Biochemist: A lysine in a loop of bacterial mercuric reductase sits at the centre of the site this antibody Fv faces. Numbering is sequential along each chain, with HC for heavy and LC for light.

The target: MIESEVLTVTGMKCGGCETNVKTKLDAIEGVVSVEASFKANEVKVEFDTEKTSLDDIIDTITGAGFTVI

The starting design: VH: QITLKESGPTLVKPTQTLTLTCTFSGFSLSDSDIFLSWIRQPPGKALEWLALIGAGEIKWNNPSLKSRLTVTKDTSKNQVVLTMTNMDPVDTATYYCARDLLNVAFDYWGQGTLVTVSS VL: DIQMTQSPSSLSTSVGDRVTITCRASQGVDDEFAWYQQKPGKAPKLLIYEASTLESGVASRFSGSGSGTDFTFTISSLQPEDVATYFCQQDWDVQDTFGQGTKLEIK

The predicted pose of the binder on its target:
């Protein structure tokens, strides 16, 4: 099943931060799409719940050095 | 208004650890749109970004300086502290703290403090 | 890191002349680009951010343009108080990098 979530993510100060997040999330098997905006403090993700989880996605974002609220 | 001021030793010996404090007013580091950076300028040379700190746990260090840098904050005192280990004469520079407002740039700077590293 | 190549390294010209300084980034930085003025013994002063937006309180003779890798800073009519060193900066990467500067003098 494909789920869509909008996460509030802070600490992205620049376009390079967006690219960092997108690249790391796109590497997770089961992630279908990623949109990141440092100006909106948002990461929008679609993912297959049979392949990955929201917790895995959040852990990846925090492991990259950003904060998920 | 917004102010920043650097304080700390002006002379350190090679191998010593430098500790600098930035005392600021007029803004809060709990604002997720605000970051505070340390930036240095060797005499007659280009600016070099060292580290930043933001809201919550947000911290980034210049990877060329690796683990030499530690940045911390004390929100009760409106202070940010930079620690830089294993100082060398090539680290002689004016050290600035500067505010970085999201979607702007370094819009407010401290006056800077010259740190000389020599025996 | 993103290297910034600024040109020229120094420039001497007359009051009233148009001044043009260029910077090239080693990779695309969109419009996340700024220009600073620095006078001897002073901290840098922000003039332009987001490539072309004038900072509050900055004289209208200063302007910036460009996107991607190539950026231009212009003083439309040089004034005596504009004698300084000018730096570009990319802000696309967390590791901010700065140009080496252009020292501007009056003949």
């Amino acid at each position: 099943m494909i789920e869509s979530e909008v996460l509030t993510v802070t600490g992205m100060k620049c376009g390079g931060c967006e690219t960092n997040v997108k690249t790391k999330l796109d590497a997770i098997e089961g992630v279908v799409s990623v949109e990141a905006s440092f100006k909106a403090n948002e990461v929008k993700v679609e993912f297959d719940t049979e392949k990955t989880s929201l917790d895995d996605i959040i852990d990846t974002i925090t492991g990259a050095g950003f904060t998920v609220i | 208004q917004i102010t920043l001021k650097e304080s700390g030793p002006t002379l350190v010996k090679p191998t010593q650890t430098l500790t600098l404090t930035c005392t600021f007013s007029g803004f809060s580091l709990s604002d997720s749109d605000i970051f505070l950076s340390w930036i240095r300028q060797p005499p007659g040379k280009a600016l070099e970004w060292l580290a930043l700190i933001g809201a919550g746990e947000i911290k980034w260090n210049n990877p060329s300086l690796k683990s030499r840098l530690t940045v911390t904050k004390d929100t009760s005192k409106n202070q940010v502290v930079l620690t830089m280990t294993n100082m060398d004469p090539v680290d002689t520079a004016t050290y600035y703290c500067a505010r970085d407002l999201l979607n702007v740039a370094f819009d407010y700077w401290g006056q800077g403090t010259l740190v000389t590293v020599s025996s | 890191d993103i290297q910034m190549t600024q040109s020229p390294s120094s420039l001497s010209t007359s009051v009233g002349d148009r001044v043009t300084i260029t910077c090239r980034a080693s990779q695309g930085v969109d419009d996340e680009f700024a220009w600073y003025q620095q006078k001897p013994g002073k901290a840098p002063k922000l003039l332009i951010y987001e490539a072309s937006t004038l900072e509050s309180g900055v004289a209208s003779r200063f302007s910036g343009s460009g996107s991607g890798t190539d950026f231009t800073f212009t003083i439309s009519s040089l004034q005596p108080e504009d004698v300084a060193t000018y730096f570009c900066q990319q802000d696309w990467d967390v590791q901010d990098t700065f140009g080496q500067g252009t020292k501007l003098e009056i003949k």

Structural biologist: That is target K13, which starts out salt-bridged to HC D100, LC D91 and LC D96. Nothing here is measured; structures and outcomes alike are computed predictions.

Biochemist: The first trial is F to V at HC position 35. A help, a hindrance, or neither?

Structural biologist: A large predicted hindrance. This CDR-H1 ring lies against target G11 and K13, and with valine the antibody cannot be placed confidently. Valine is probably too short to fill the space.

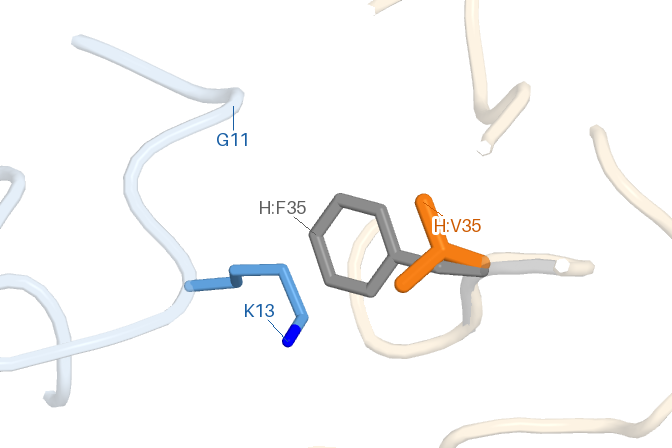
F to V at HC position 35, overlaid on the earlier pose by target G11 and K13, with the old side chain gray, the new one orange and target residues blue. These views use one predicted model apiece and draw its polar contacts as dashes; only those that persist from model to model count as bonds in the text.

Biochemist: Could L to Y at HC position 52, with I to V at HC position 58, tighten the hold?

Structural biologist: No, the modelled hold is looser. HC L52 rests against target K13, and HC I58 against target G11 and F66. The variant has no reliable pose, so crowding by tyrosine or a gap beside valine is only a guess.

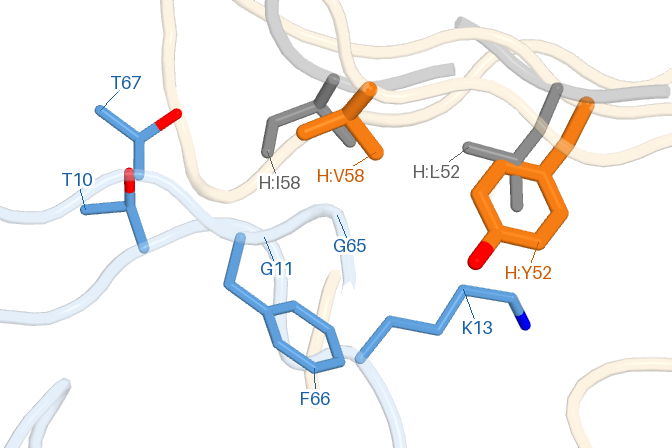
L to Y at HC position 52 and I to V at HC position 58, with target G11, K13 and F66.

Biochemist: I only want variants that improve binding. Does D to L at HC position 33 qualify?

Structural biologist: It doesn't; predicted binding is about flat. Either side chain only grazes target N41, so little seems at stake. The start remains the best design so far.

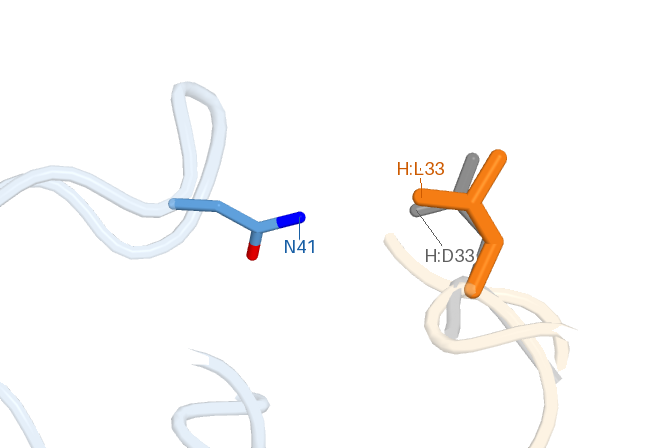
D to L at HC position 33, beside target N41.

Biochemist: Is E to A at LC position 32, with D to S at LC position 93, favourable?

Structural biologist: No, it is predicted to be strongly unfavourable. LC E32, in CDR-L1, meets target C14 and F38 and hydrogen-bonds to the G15 backbone, while LC D93 hardly reaches C14. Alanine's side chain cannot make that bond, but the new pose is uncertain and either change could contribute.

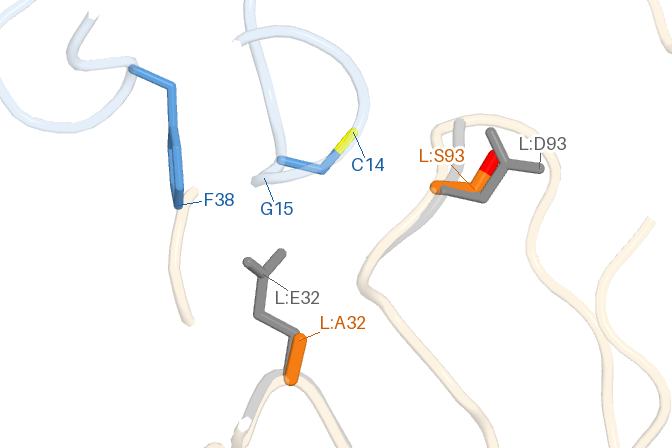
E to A at LC position 32 and D to S at LC position 93, overlaid on the earlier pose by target C14, G15 and F38.

Biochemist: With W to Y at HC position 60 and E to D at LC position 32, would it lose grip?

Structural biologist: Yes, its computed grip loosens greatly. HC W60 lies against target F66, and LC E32 reaches the target backbone. Both replacements are similar in chemistry but smaller, so they may fall short, though no dependable structure shows this.

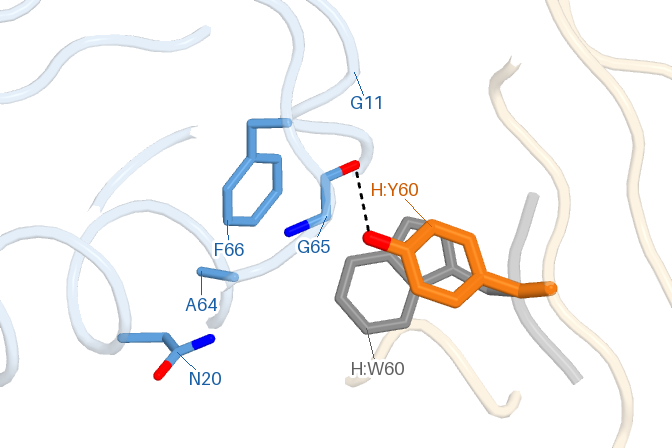
W to Y at HC position 60, near target G65 and F66.

Biochemist: What is your verdict on F to Y at HC position 35, with I to M at HC position 58?

Structural biologist: A predicted hindrance. Both original residues press against target G11, where the lack of a side chain allows close approach. An extra hydroxyl or a longer, flexible chain may fit poorly there, but the variant's placement is unresolved.

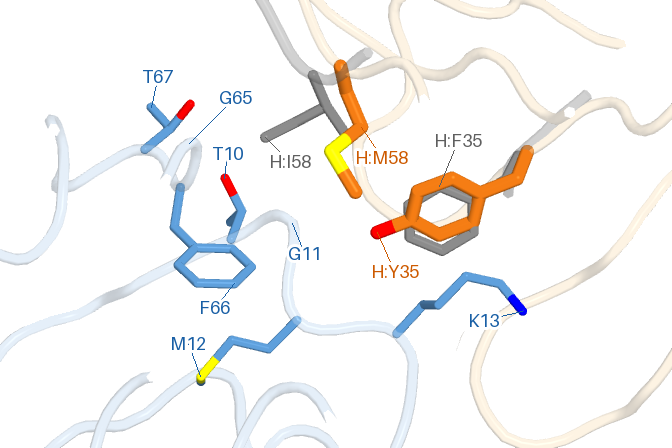
F to Y at HC position 35 and I to M at HC position 58, with target G11, K13 and F66.

Biochemist: Could F to Q at HC position 35, plus D to Y at LC position 91, give a tighter hold?

Structural biologist: No, a far looser one is expected. The pair removes both the ring beside target K13 and a CDR-L3 salt bridge to it. No convincing pose emerges, and this trial cannot divide the blame.

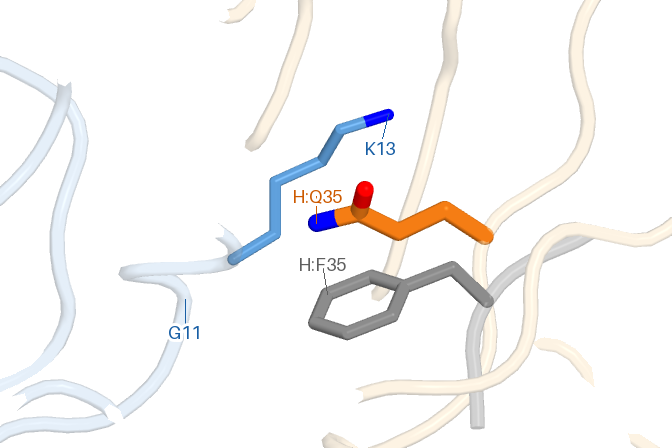
F to Q at HC position 35, by target G11 and K13.

Biochemist: Does E to R at LC position 50, with D to T at LC position 93, qualify as an improvement?

Structural biologist: It doesn't; predicted binding goes down. LC E50 only brushes target K39, as LC D93 does target C14, and the new pose is unclear. Arginine might repel K39, but such faint contacts explain little.

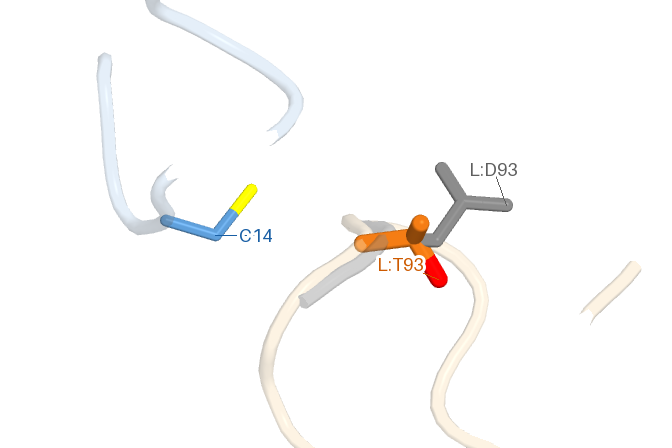
D to T at LC position 93, near target C14.

Biochemist: Is W to M at LC position 92 a favourable change?

Structural biologist: No, very unfavourable in the prediction. This CDR-L3 tryptophan covers G15 and G16 in a target helix, and its backbone hydrogen-bonds to that of G16. Methionine yields no trustworthy pose, perhaps because exposed glycines suit a broad, flat ring.

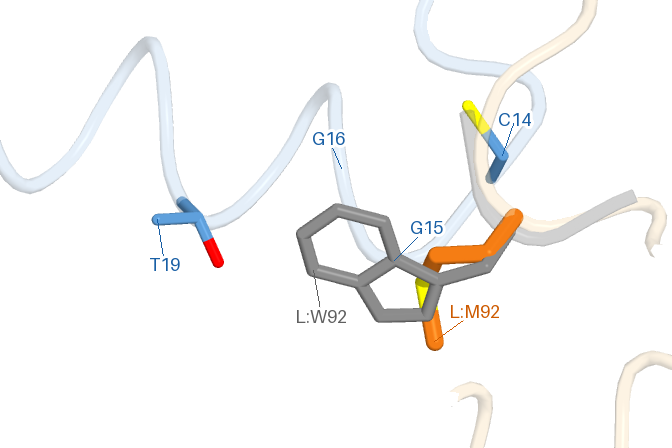
W to M at LC position 92, overlaid on the earlier pose by target G15 and G16.

Biochemist: Would L to K at HC position 102 cost it grip?

Structural biologist: No, its predicted grip tightens greatly. In CDR-H3, lysine keeps leucine's packing against target K13 and F38 and adds hydrogen bonds to the F38 backbone and target N41. Its hydrocarbon stem apparently stands in for leucine while its amine reaches polar partners. This becomes the best design so far.

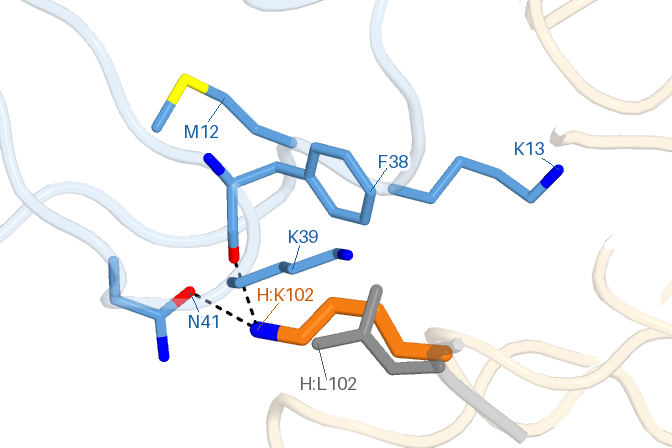
L to K at HC position 102, with target K13, F38 and N41.

Biochemist: On that background, does W to Y at LC position 92 help or hinder?

Structural biologist: It hinders predicted binding. Tyrosine keeps the glycine contacts and the backbone bond, and even adds a hydrogen bond to target T19. The contacts don't explain the drop, though the smaller ring may matter.

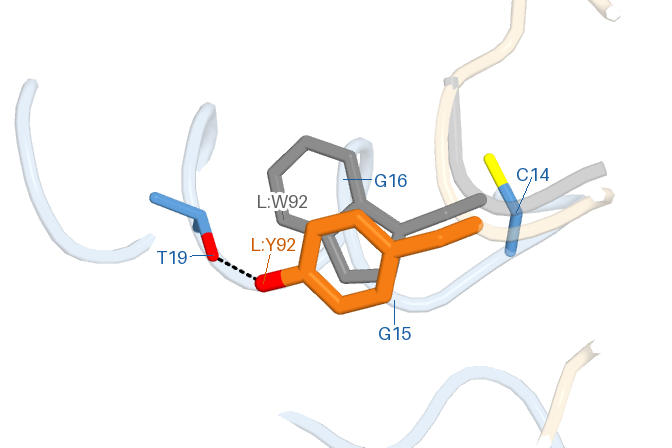
W to Y at LC position 92, with target G15, G16 and T19.

Biochemist: Could W to Y at HC position 60, on its own, tighten the hold?

Structural biologist: No, the modelled hold loosens. In the best design so far, this CDR-H2 tryptophan lies across target G65 and F66. Tyrosine merely skims them and G11, suggesting the patch needs the larger ring.

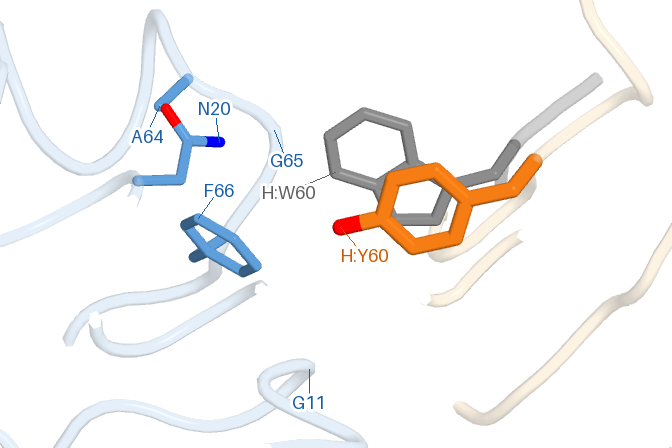
W to Y at HC position 60, with target G11, G65 and F66.

Biochemist: Does D to Y at LC position 91, with V to I at LC position 94, make the cut?

Structural biologist: It does; predicted binding goes up. LC I94 packs against target K13, which valine scarcely reaches, and HC N103 gains contact with target F38. LC Y91 only grazes target C14, and K13 loses its salt bridges to LC positions 91 and 96. Better packing may outweigh those losses, since burying charges has its own cost. Neither change can be credited alone, and both carry forward.

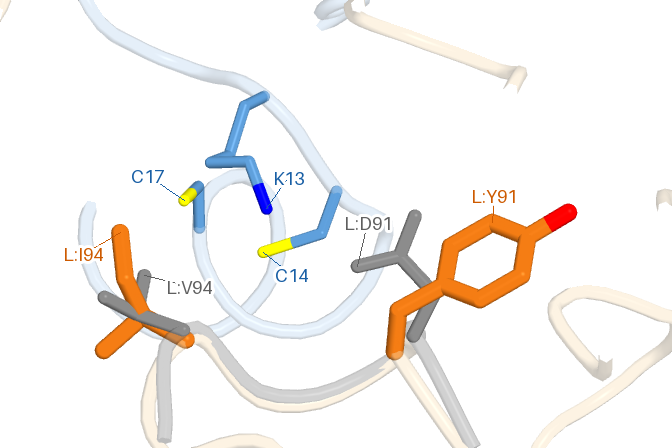
D to Y at LC position 91 and V to I at LC position 94, with target K13, C14 and C17.

Biochemist: Would you call W to H at LC position 92 favourable?

Structural biologist: No, unfavourable as modelled. Tryptophan now spans target G15, G16 and T19, whereas histidine keeps the backbone bond but covers only G15. LC I94 picks up target C17, while LC E32 loses target F38. Again, ring area seems important.

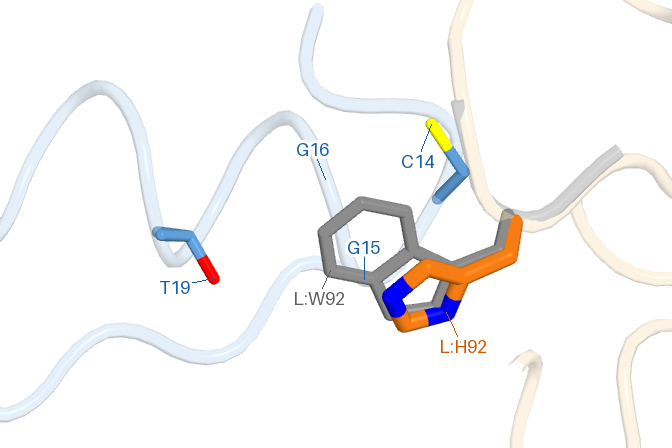
W to H at LC position 92, with target G15, G16 and T19.

Biochemist: Would it lose grip with F to W at HC position 35 and I to Y at LC position 94?

Structural biologist: Yes, the expected grip loosens. HC W35 still meets target G11 and K13, but LC Y94 gives up K13 and just brushes target C14. HC K102 also loses its K13 contact. The added bulk may disturb the fit around that target lysine.

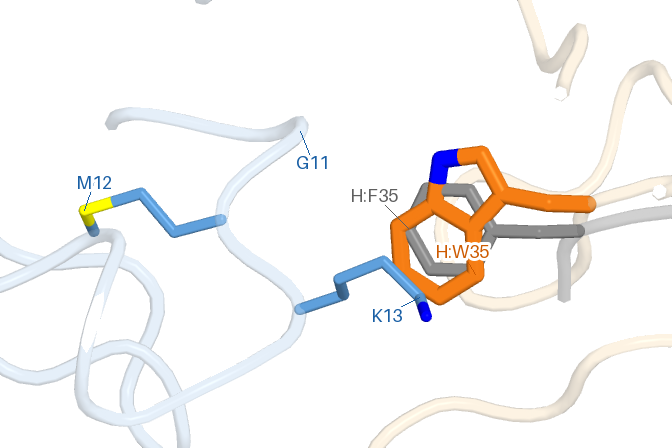
F to W at HC position 35, with target G11, M12 and K13.

Biochemist: And S to V at HC position 32: help, hindrance, or neither?

Structural biologist: A predicted help. Both residues sit against target T10, but with valine the neighbouring HC D33 gains a hydrogen bond to target N41. Valine may suit threonine's methyl group and steady CDR-H1. The change is kept.

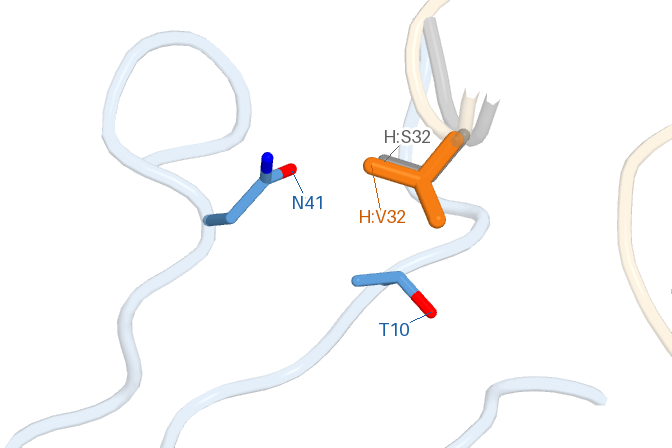
S to V at HC position 32, with target T10 and N41.

Biochemist: Which design comes out best overall?

Structural biologist: The one combining HC V32, HC K102, LC Y91 and LC I94. It is predicted to bind far better than the start, with a confidently modelled interface.

Its sequence: VH: QITLKESGPTLVKPTQTLTLTCTFSGFSLSDVDIFLSWIRQPPGKALEWLALIGAGEIKWNNPSLKSRLTVTKDTSKNQVVLTMTNMDPVDTATYYCARDLKNVAFDYWGQGTLVTVSS VL: DIQMTQSPSSLSTSVGDRVTITCRASQGVDDEFAWYQQKPGKAPKLLIYEASTLESGVASRFSGSGSGTDFTFTISSLQPEDVATYFCQQYWDIQDTFGQGTKLEIK

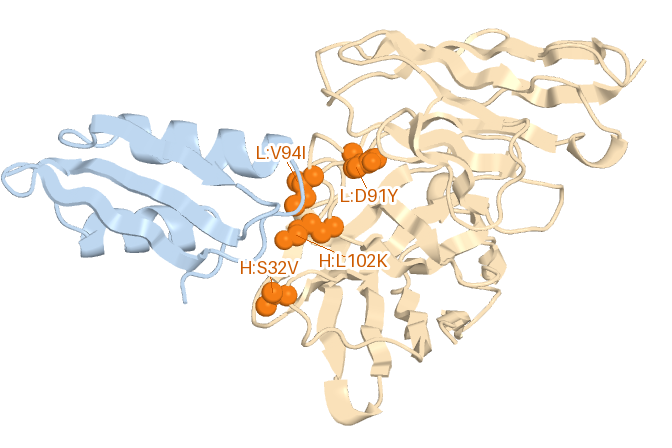
The whole final complex, with the target pale blue, the binder pale orange and side chains that differ from the start as orange spheres.

Biochemist: So what does this target want from a binder?

Structural biologist: The predictions favour enclosing target K13, with HC F35, HC L52 and LC I94 packed around it and HC D100 pairing with its charge. They favour lysine at HC position 102, which both packs and hydrogen-bonds, and valine at HC position 32 beside target T10. The target's glycine patches prefer tryptophan, at LC position 92 over G15 and G16 and at HC position 60 over G65 and F66. HC I58 and LC E32 also line the interface, although they, like HC L52, are changed only in pairs.

The predictions argue against shrinking either tryptophan or replacing HC F35, and more tentatively against shortening LC E32 or putting a bulky ring at LC position 94. They do not require every salt bridge to target K13, at least when close packing surrounds it.